# A minibinder against a viral HNH nuclease domain protein

The target was a viral protein containing an HNH nuclease domain, a fold associated with nucleic acid cleavage. The site lay mainly in its C-terminal region, where short strands meet a helix. Everything said here about structure and binding came from computed models, not from measurements.

Target sequence: MDIREYLEVSDNSPSGLIWKKAIGNKHPGDVAMGALSKNGYYHGSFNKRHYYARRVVYFLTHGVWVSEVDHKDRDRGNNKPGNLRSATRSENSRNRGGVAGVSFKANRWVARINLNGVEHYLGRFKDRADAESAYRSALAAIEQGQFGR

Starting binder sequence: DSEAEKEYYNKILSALFQKLARTTQRYSEARKKFSEDDPEVVFLRRSMQKLNRQIQEVVQKLQ

The 63-residue binder had two helices joined by a loop. Helix 1 crossed the target's strands near His120 and Leu122 and reached Asp130, while helix 2 lay along target residues Ala141 to Gly145. Each variant was made from, and compared with, the best design so far, called the reference. All swaps were in the binder.

## Helix 1, from the target's strands to Asp130

The first variant combined p.Gln18Met and p.Lys50Arg. Gln18 lay against the target's Tyr121 and Leu122, while Lys50, in helix 2, had no lasting partner. Predicted affinity was essentially unchanged. Met18 kept the same neighbours and Arg50 remained unengaged, suggesting that position 18 did not need an amide.

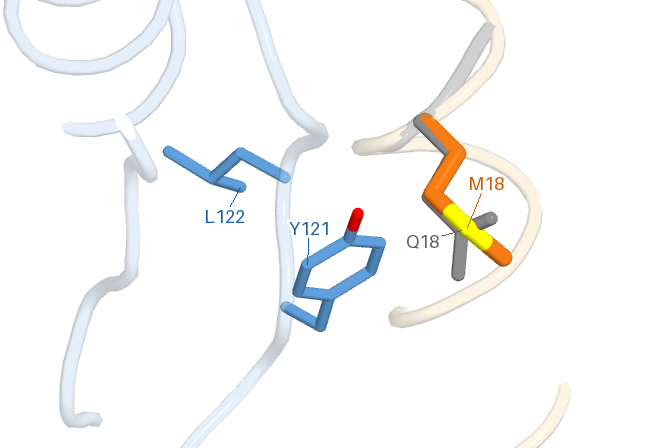
The p.Gln18Met swap beside target Tyr121 and Leu122, with the old side chain gray, the new one orange and target residues blue. Only one of the repeated predictions is pictured each time, with dashes for its possible hydrogen bonds; the description keeps to bonds found in a majority of the models.

The same Gln18, resting on Tyr121 and Leu122, was changed in p.Gln18Asp. Predicted binding was weaker. Asp18 lost both contacts and the binder moved: it gained contacts with target Val9, Asp11 and Thr61, but lost its contact with Ser137 and its hydrogen bond to Asp130. A short, charged side chain probably covered this strand surface less well than glutamine or methionine.

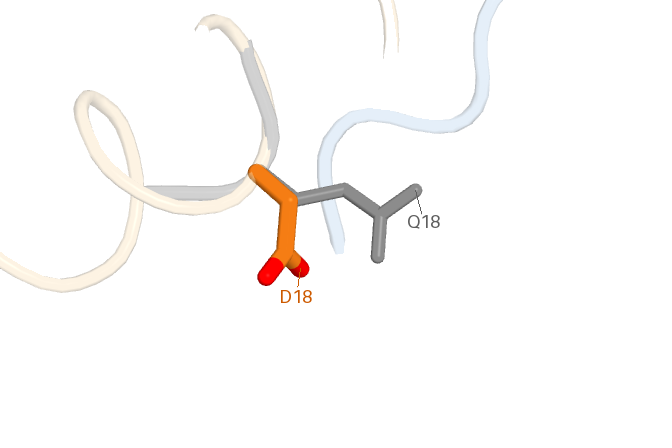
Close-up of p.Gln18Asp, with the old binder laid onto the new pose.

Further along helix 1, p.Glu29Arg replaced a glutamate lying close to another negative charge, the target's Asp130. This swap was predicted to stabilize the complex, and the variant became the reference. Arg29 formed a salt bridge with Asp130, so the likely explanation was repulsion turned into attraction.

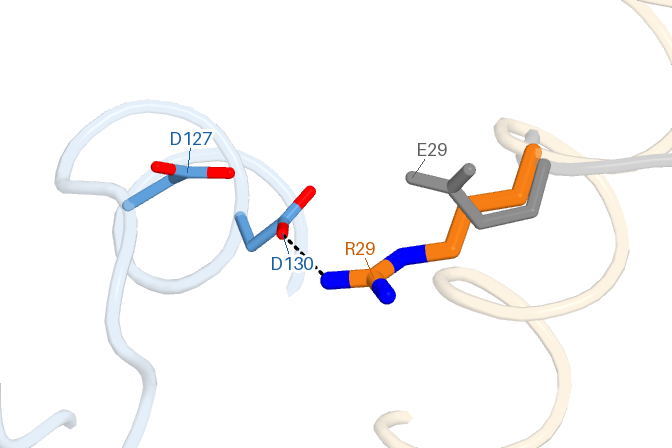
The p.Glu29Arg swap with target Asp127 and Asp130.

The swap p.Lys19Gln removed a charge from a helix 1 residue with no regular target contact. It left predicted affinity about level. Gln19 found no partner either, as expected for a position outside the interface.

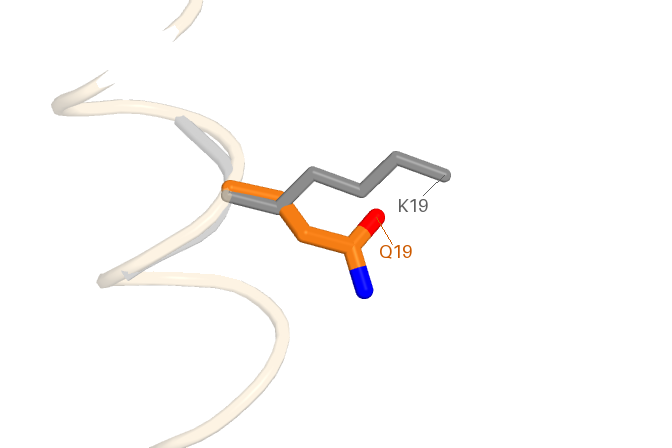
Close-up of p.Lys19Gln, with no target residue near enough to draw.

## Where the two helices meet the target

One variant paired p.Gln25Tyr with p.Gln56Ala. Gln25 touched target Phe125 and Asp130, hydrogen bonding to the latter, and Gln56 lay against Gln144 and Gly145. Predicted affinity rose, and both swaps entered the reference.

Tyr25 kept both neighbours without the hydrogen bond, and Ala56 touched only Gln144. Elsewhere, the binder's Gln63 gained a hydrogen bond to the Gly145 backbone, its Gln18 lost one to the Tyr121 backbone, and its Glu36 came near the similarly charged Asp11. An aromatic ring may have suited Phe125, and alanine favors helices, but neither swap was tested alone.

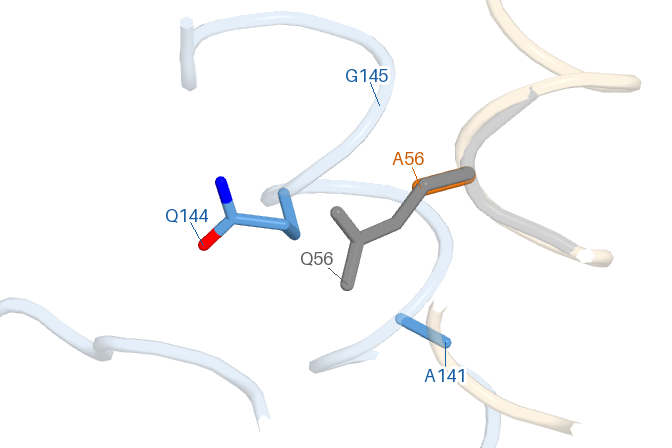
The p.Gln56Ala swap with target Ala141, Gln144 and Gly145, the old binder laid onto the new pose.

Next came p.Phe17Leu, p.Thr24Val and p.Asn52Thr together. Phe17 sat among target Ile113, His120, Leu122, Ala138 and Ile142, and Thr24 grazed Ser133 and Ser137. Asn52 touched Val64 and hydrogen bonded to the His62 backbone. Predicted binding was stronger, so all three were carried forward.

Leu17 kept the largely hydrophobic pocket except for Ile113, and Val24 stayed at the margin. Thr52 preserved the hydrogen bond while trading Val64 for Gly63 and Ala141, and the binder's Val59 gained contact with Gln146. The compact side chains may have let the helices settle more snugly, although the credit could not be divided.

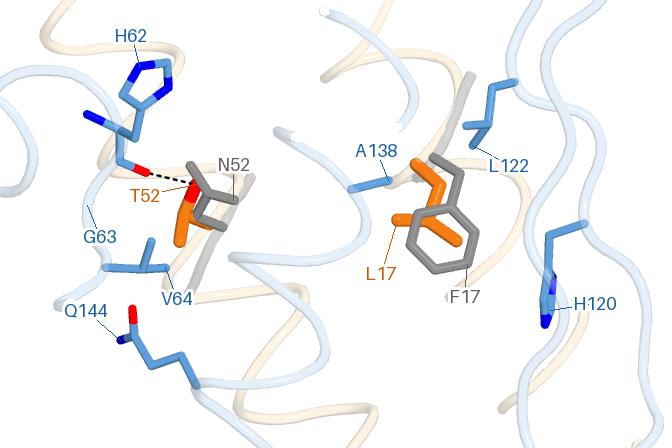
The p.Phe17Leu and p.Asn52Thr swaps among target His62, Gly63, Val64, His120, Leu122, Ala138 and Gln144.

In helix 2, p.Gln60Leu replaced a residue resting on the target's Gly145. Predicted affinity hardly moved, and the reference stood. Leu60 only brushed Gly145, while binder Val59 reached Leu115. This edge apparently offered little surface for leucine to bury.

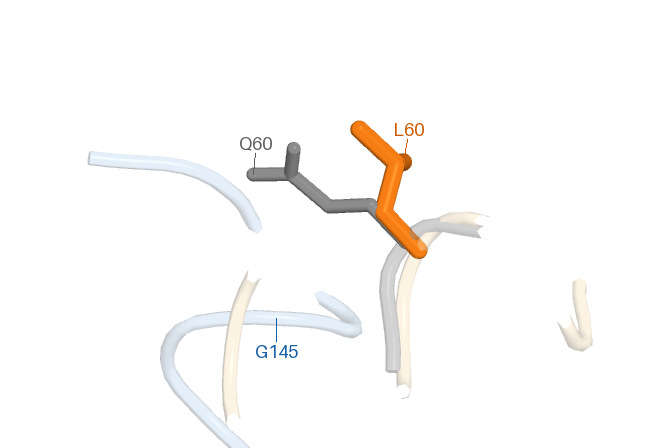
The p.Gln60Leu swap beside target Gly145.

Gln49, changed in p.Gln49Met, had hydrogen bonded to the backbone of target Leu60. Predicted binding was neither stronger nor weaker. Met49 held no persistent contact, which suggested that the bond was worth little, perhaps because water could replace it.

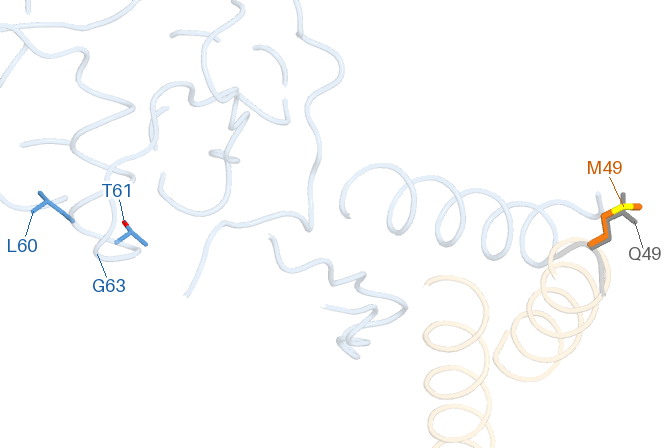
The p.Gln49Met swap near target Leu60, Thr61 and Gly63.

In helix 1, p.Leu17Met was combined with p.Val24Gln. Leu17 occupied the pocket of His120, Leu122, Ala138 and Ile142, while Val24 skimmed Ser133 and Ser137. The pair was predicted to destabilize the complex. Met17 reached Ile113 but left Ala138, Gln24 hydrogen bonded to Ser137, and binder Val59 lost Gln146. Either longer side chain could have disturbed the fit, and the new hydrogen bond evidently did not compensate.

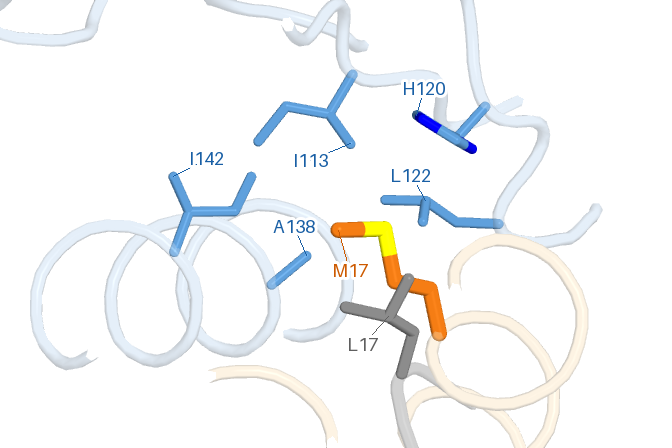
The p.Leu17Met swap among target Ile113, His120, Leu122, Ala138 and Ile142.

## The connecting loop and helix 2

A further variant carried p.Val24Thr, p.Glu36His and p.Arg53Glu. Val24 lay lightly against Ser133 and Ser137, and Arg53 sat near the target's positive Arg4. Glu36, in the loop, touched Val9 and Pro81 and made a backbone hydrogen bond to Asp11, whose charge it shared.

Predicted affinity stayed about the same. Thr24 touched Ser133 and hydrogen bonded to Ser137, His36 lost the loop contacts, and Glu53 grazed Gln144. Gains and losses may have cancelled, or all may have been small.

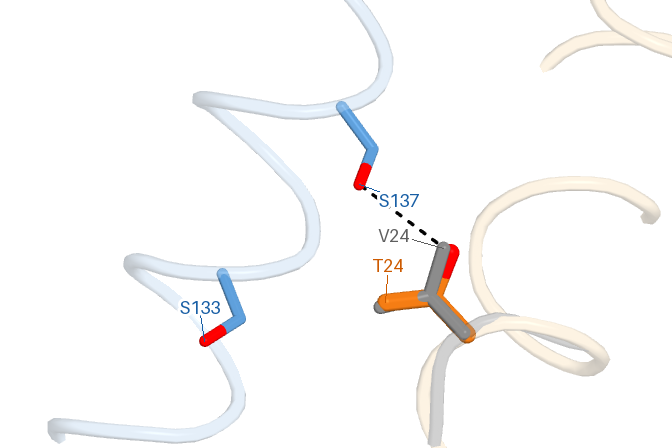
The p.Val24Thr swap with target Ser133 and Ser137, the old binder laid onto the new pose.

On its own, p.Glu36Ala trimmed the loop residue that met Val9, Asp11 and Pro81. There was no appreciable change in predicted binding. Ala36 kept none of those contacts, so they were probably worth little, or were offset by repulsion from Asp11.

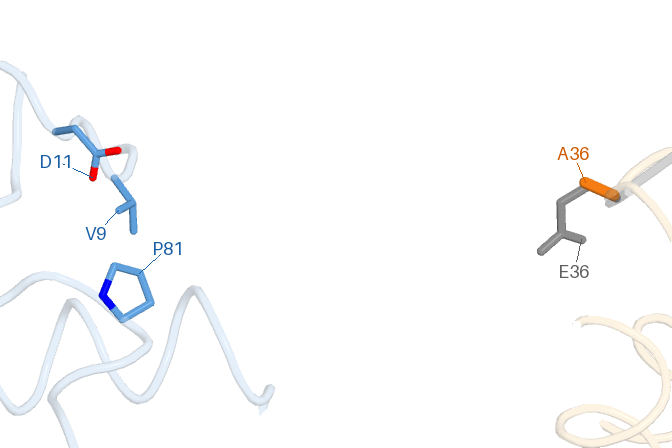
The p.Glu36Ala swap near target Val9, Asp11 and Pro81.

The swaps p.Gln49His and p.Val59Leu both lay in helix 2. Gln49 bonded to the Leu60 backbone, and Val59 nestled against target Ile142, Gly145 and Gln146. Predicted affinity fell. His49 had no lasting partner and Leu59 lost Gln146. Binder Val24 gained contact with Ser137, but Leu17, Leu20 and Ile55 parted from Leu122, Ser137 and Ala141, respectively. Since losing the Gln49 bond had been tolerated, extra bulk at position 59 was the likelier cause, though it was not isolated.

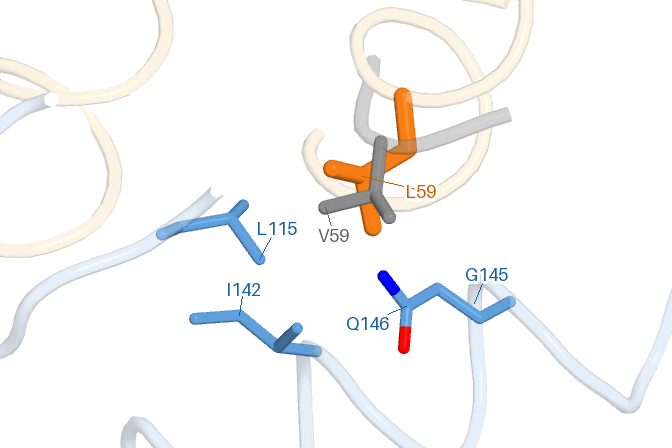
The p.Val59Leu swap with target Leu115, Ile142, Gly145 and Gln146.

Near the start of helix 2, p.Arg45Tyr replaced a residue lying against target Leu60 and Thr61. Predicted binding was comparable to that of the reference. Tyr45 made no consistent contact and the binder repositioned, suggesting that the arginine was not an essential anchor.

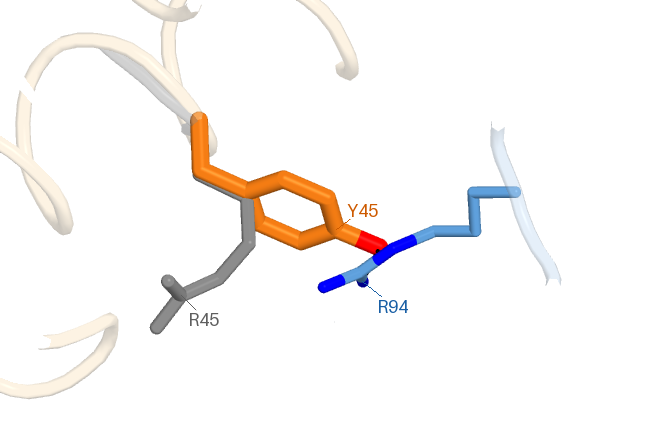
The p.Arg45Tyr swap with target Arg94, the old binder laid onto the new pose.

## The helix faces and the loop beside them

The swap p.Leu17Lys changed the residue seated among target His120, Leu122, Ala138 and Ile142. Predicted affinity fell sharply. No reliable bound arrangement emerged, so new contacts could not be assigned. The likely reason was the cost of burying a charge, without an acidic partner, where uncharged phenylalanine, leucine and methionine had all found room.

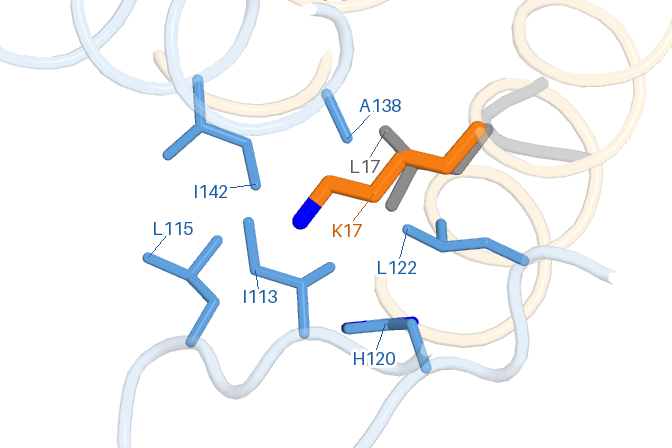
The p.Leu17Lys swap laid onto the earlier design's pose, among target Ile113, Leu115, His120, Leu122, Ala138 and Ile142.

Another variant joined p.Ala21Met, p.Tyr25His and p.Glu36Leu. Ala21 touched target Leu122, Tyr25 lay against Phe125 and Asp130, and Glu36 met Val9, Asp11 and Pro81. Together they were predicted to destabilize the complex severely.

Met21 added Ala134 and Ala138, but His25 and Leu36 were disengaged and the binder was displaced. Its Val59 reached Leu115, while Leu17, Gln18 and Leu20 lost Ile142, Leu122 and Ser137, respectively. Because position 36 had been tolerant, crowding by Met21, loss of the tyrosine contacts, or both seemed the likelier causes.

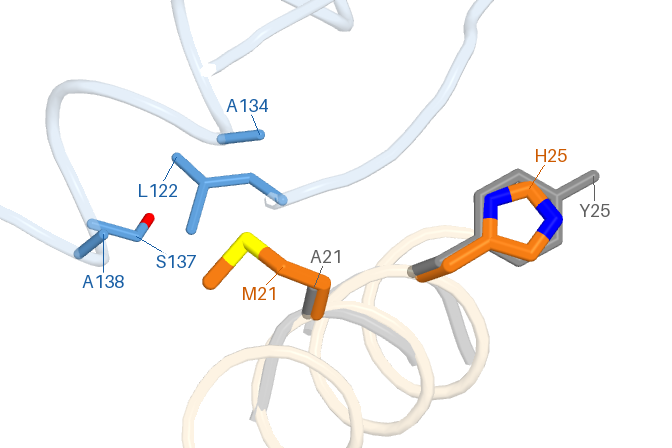
The p.Ala21Met and p.Tyr25His swaps with target Leu122, Ala134, Ser137 and Ala138, the old binder laid onto the new pose.

The loop was rewritten by p.Ser35Lys, p.Glu36Ile and p.Asp37Thr. Ser35 had brushed target Asp11, Glu36 met Val9, Asp11 and Pro81, and Asp37 grazed Val9 and Asn12. Predicted affinity held steady. None of the new residues stayed in contact, further evidence that the loop contributed little.

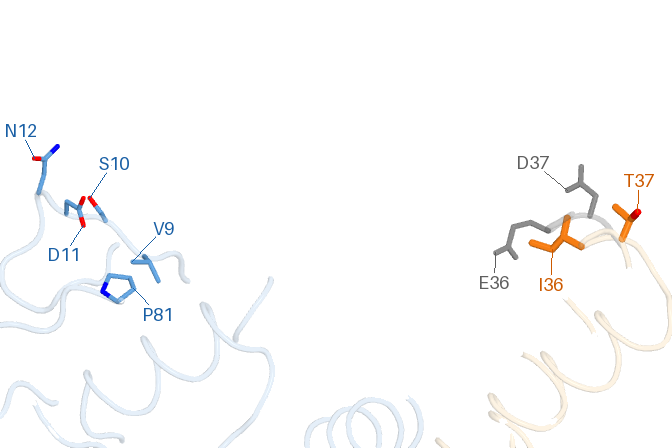
The p.Glu36Ile and p.Asp37Thr swaps near target Val9, Ser10, Asp11, Asn12 and Pro81.

In the pairing of p.Leu20His and p.Glu36Asn, Leu20 had rested on target Ser137, and Glu36 on the patch around Asp11. The variant was predicted to leave the complex about as stable. His20 retained Ser137, Asn36 came away, and binder Ile55 gained Ile142. A contact with serine apparently did not require a hydrophobic partner.

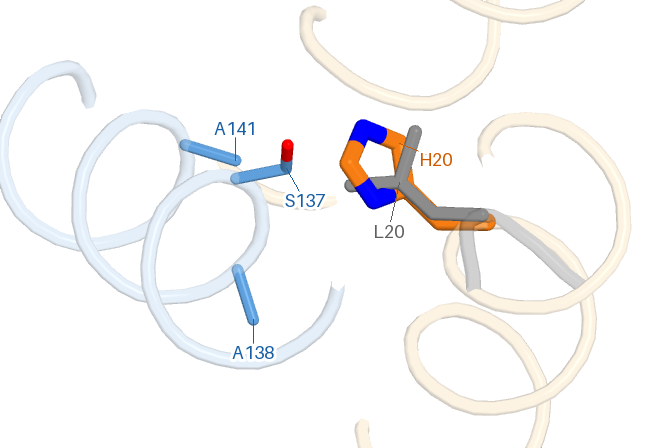
The p.Leu20His swap with target Ser137, Ala138 and Ala141.

With p.Val59Tyr, an aromatic ring replaced the valine lying against target Ile142, Gly145 and Gln146. Predicted binding was weaker. Tyr59 lost Gly145, and although binder Gln60 gained a hydrogen bond to that residue's backbone, Leu17 lost Ile142. As in the variant with leucine here, a larger side chain seemed to loosen the pocket contacts of helix 1.

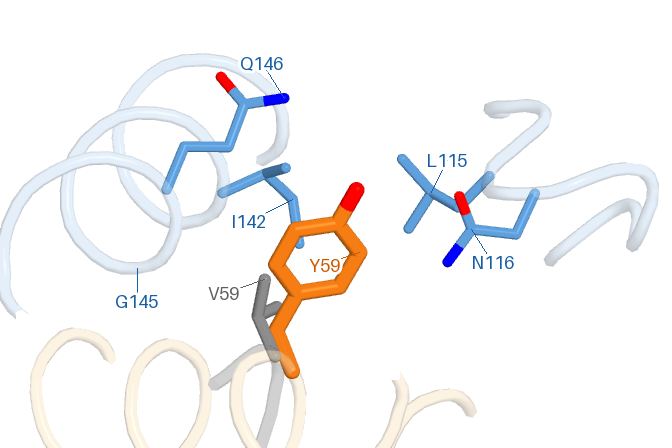
The p.Val59Tyr swap with target Leu115, Asn116, Ile142, Gly145 and Gln146.

## The interface as a whole

The best design carried p.Phe17Leu, p.Thr24Val, p.Gln25Tyr, p.Glu29Arg, p.Asn52Thr and p.Gln56Ala. Its predicted binding was far stronger than that of the starting binder, and its interface was modelled with confidence.

Best binder sequence: DSEAEKEYYNKILSALLQKLARTVYRYSRARKKFSEDDPEVVFLRRSMQKLTRQIAEVVQKLQ

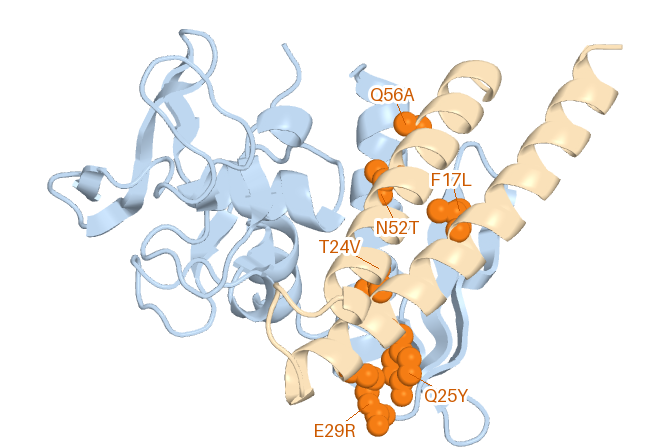
The whole final complex, with the target pale blue, the binder pale orange and side chains differing from the start as orange spheres.

The predictions favored a hydrophobic side chain, here leucine, at binder position 17, in the target pocket of His120, Leu122, Ala138 and Ile142. Beside it, they favored compact valine at 59 and a long, uncharged residue at 18, over Tyr121 and Leu122. Arginine was preferred to glutamate at 29, near Asp130, although its salt bridge was not among the final model's contacts. Alanine at 21, tyrosine at 25 against Phe125, threonine at 52 by the His62 backbone and alanine at 56 also belonged to the favored pattern, but were judged only in combinations.

The loop and binder positions 19, 20, 45, 49 and 60 tolerated at least some change. The predictions argued against a buried charge at 17, aspartate at 18, and added bulk at 59 and possibly 21, where larger side chains came with lost contacts around the target's hydrophobic pocket.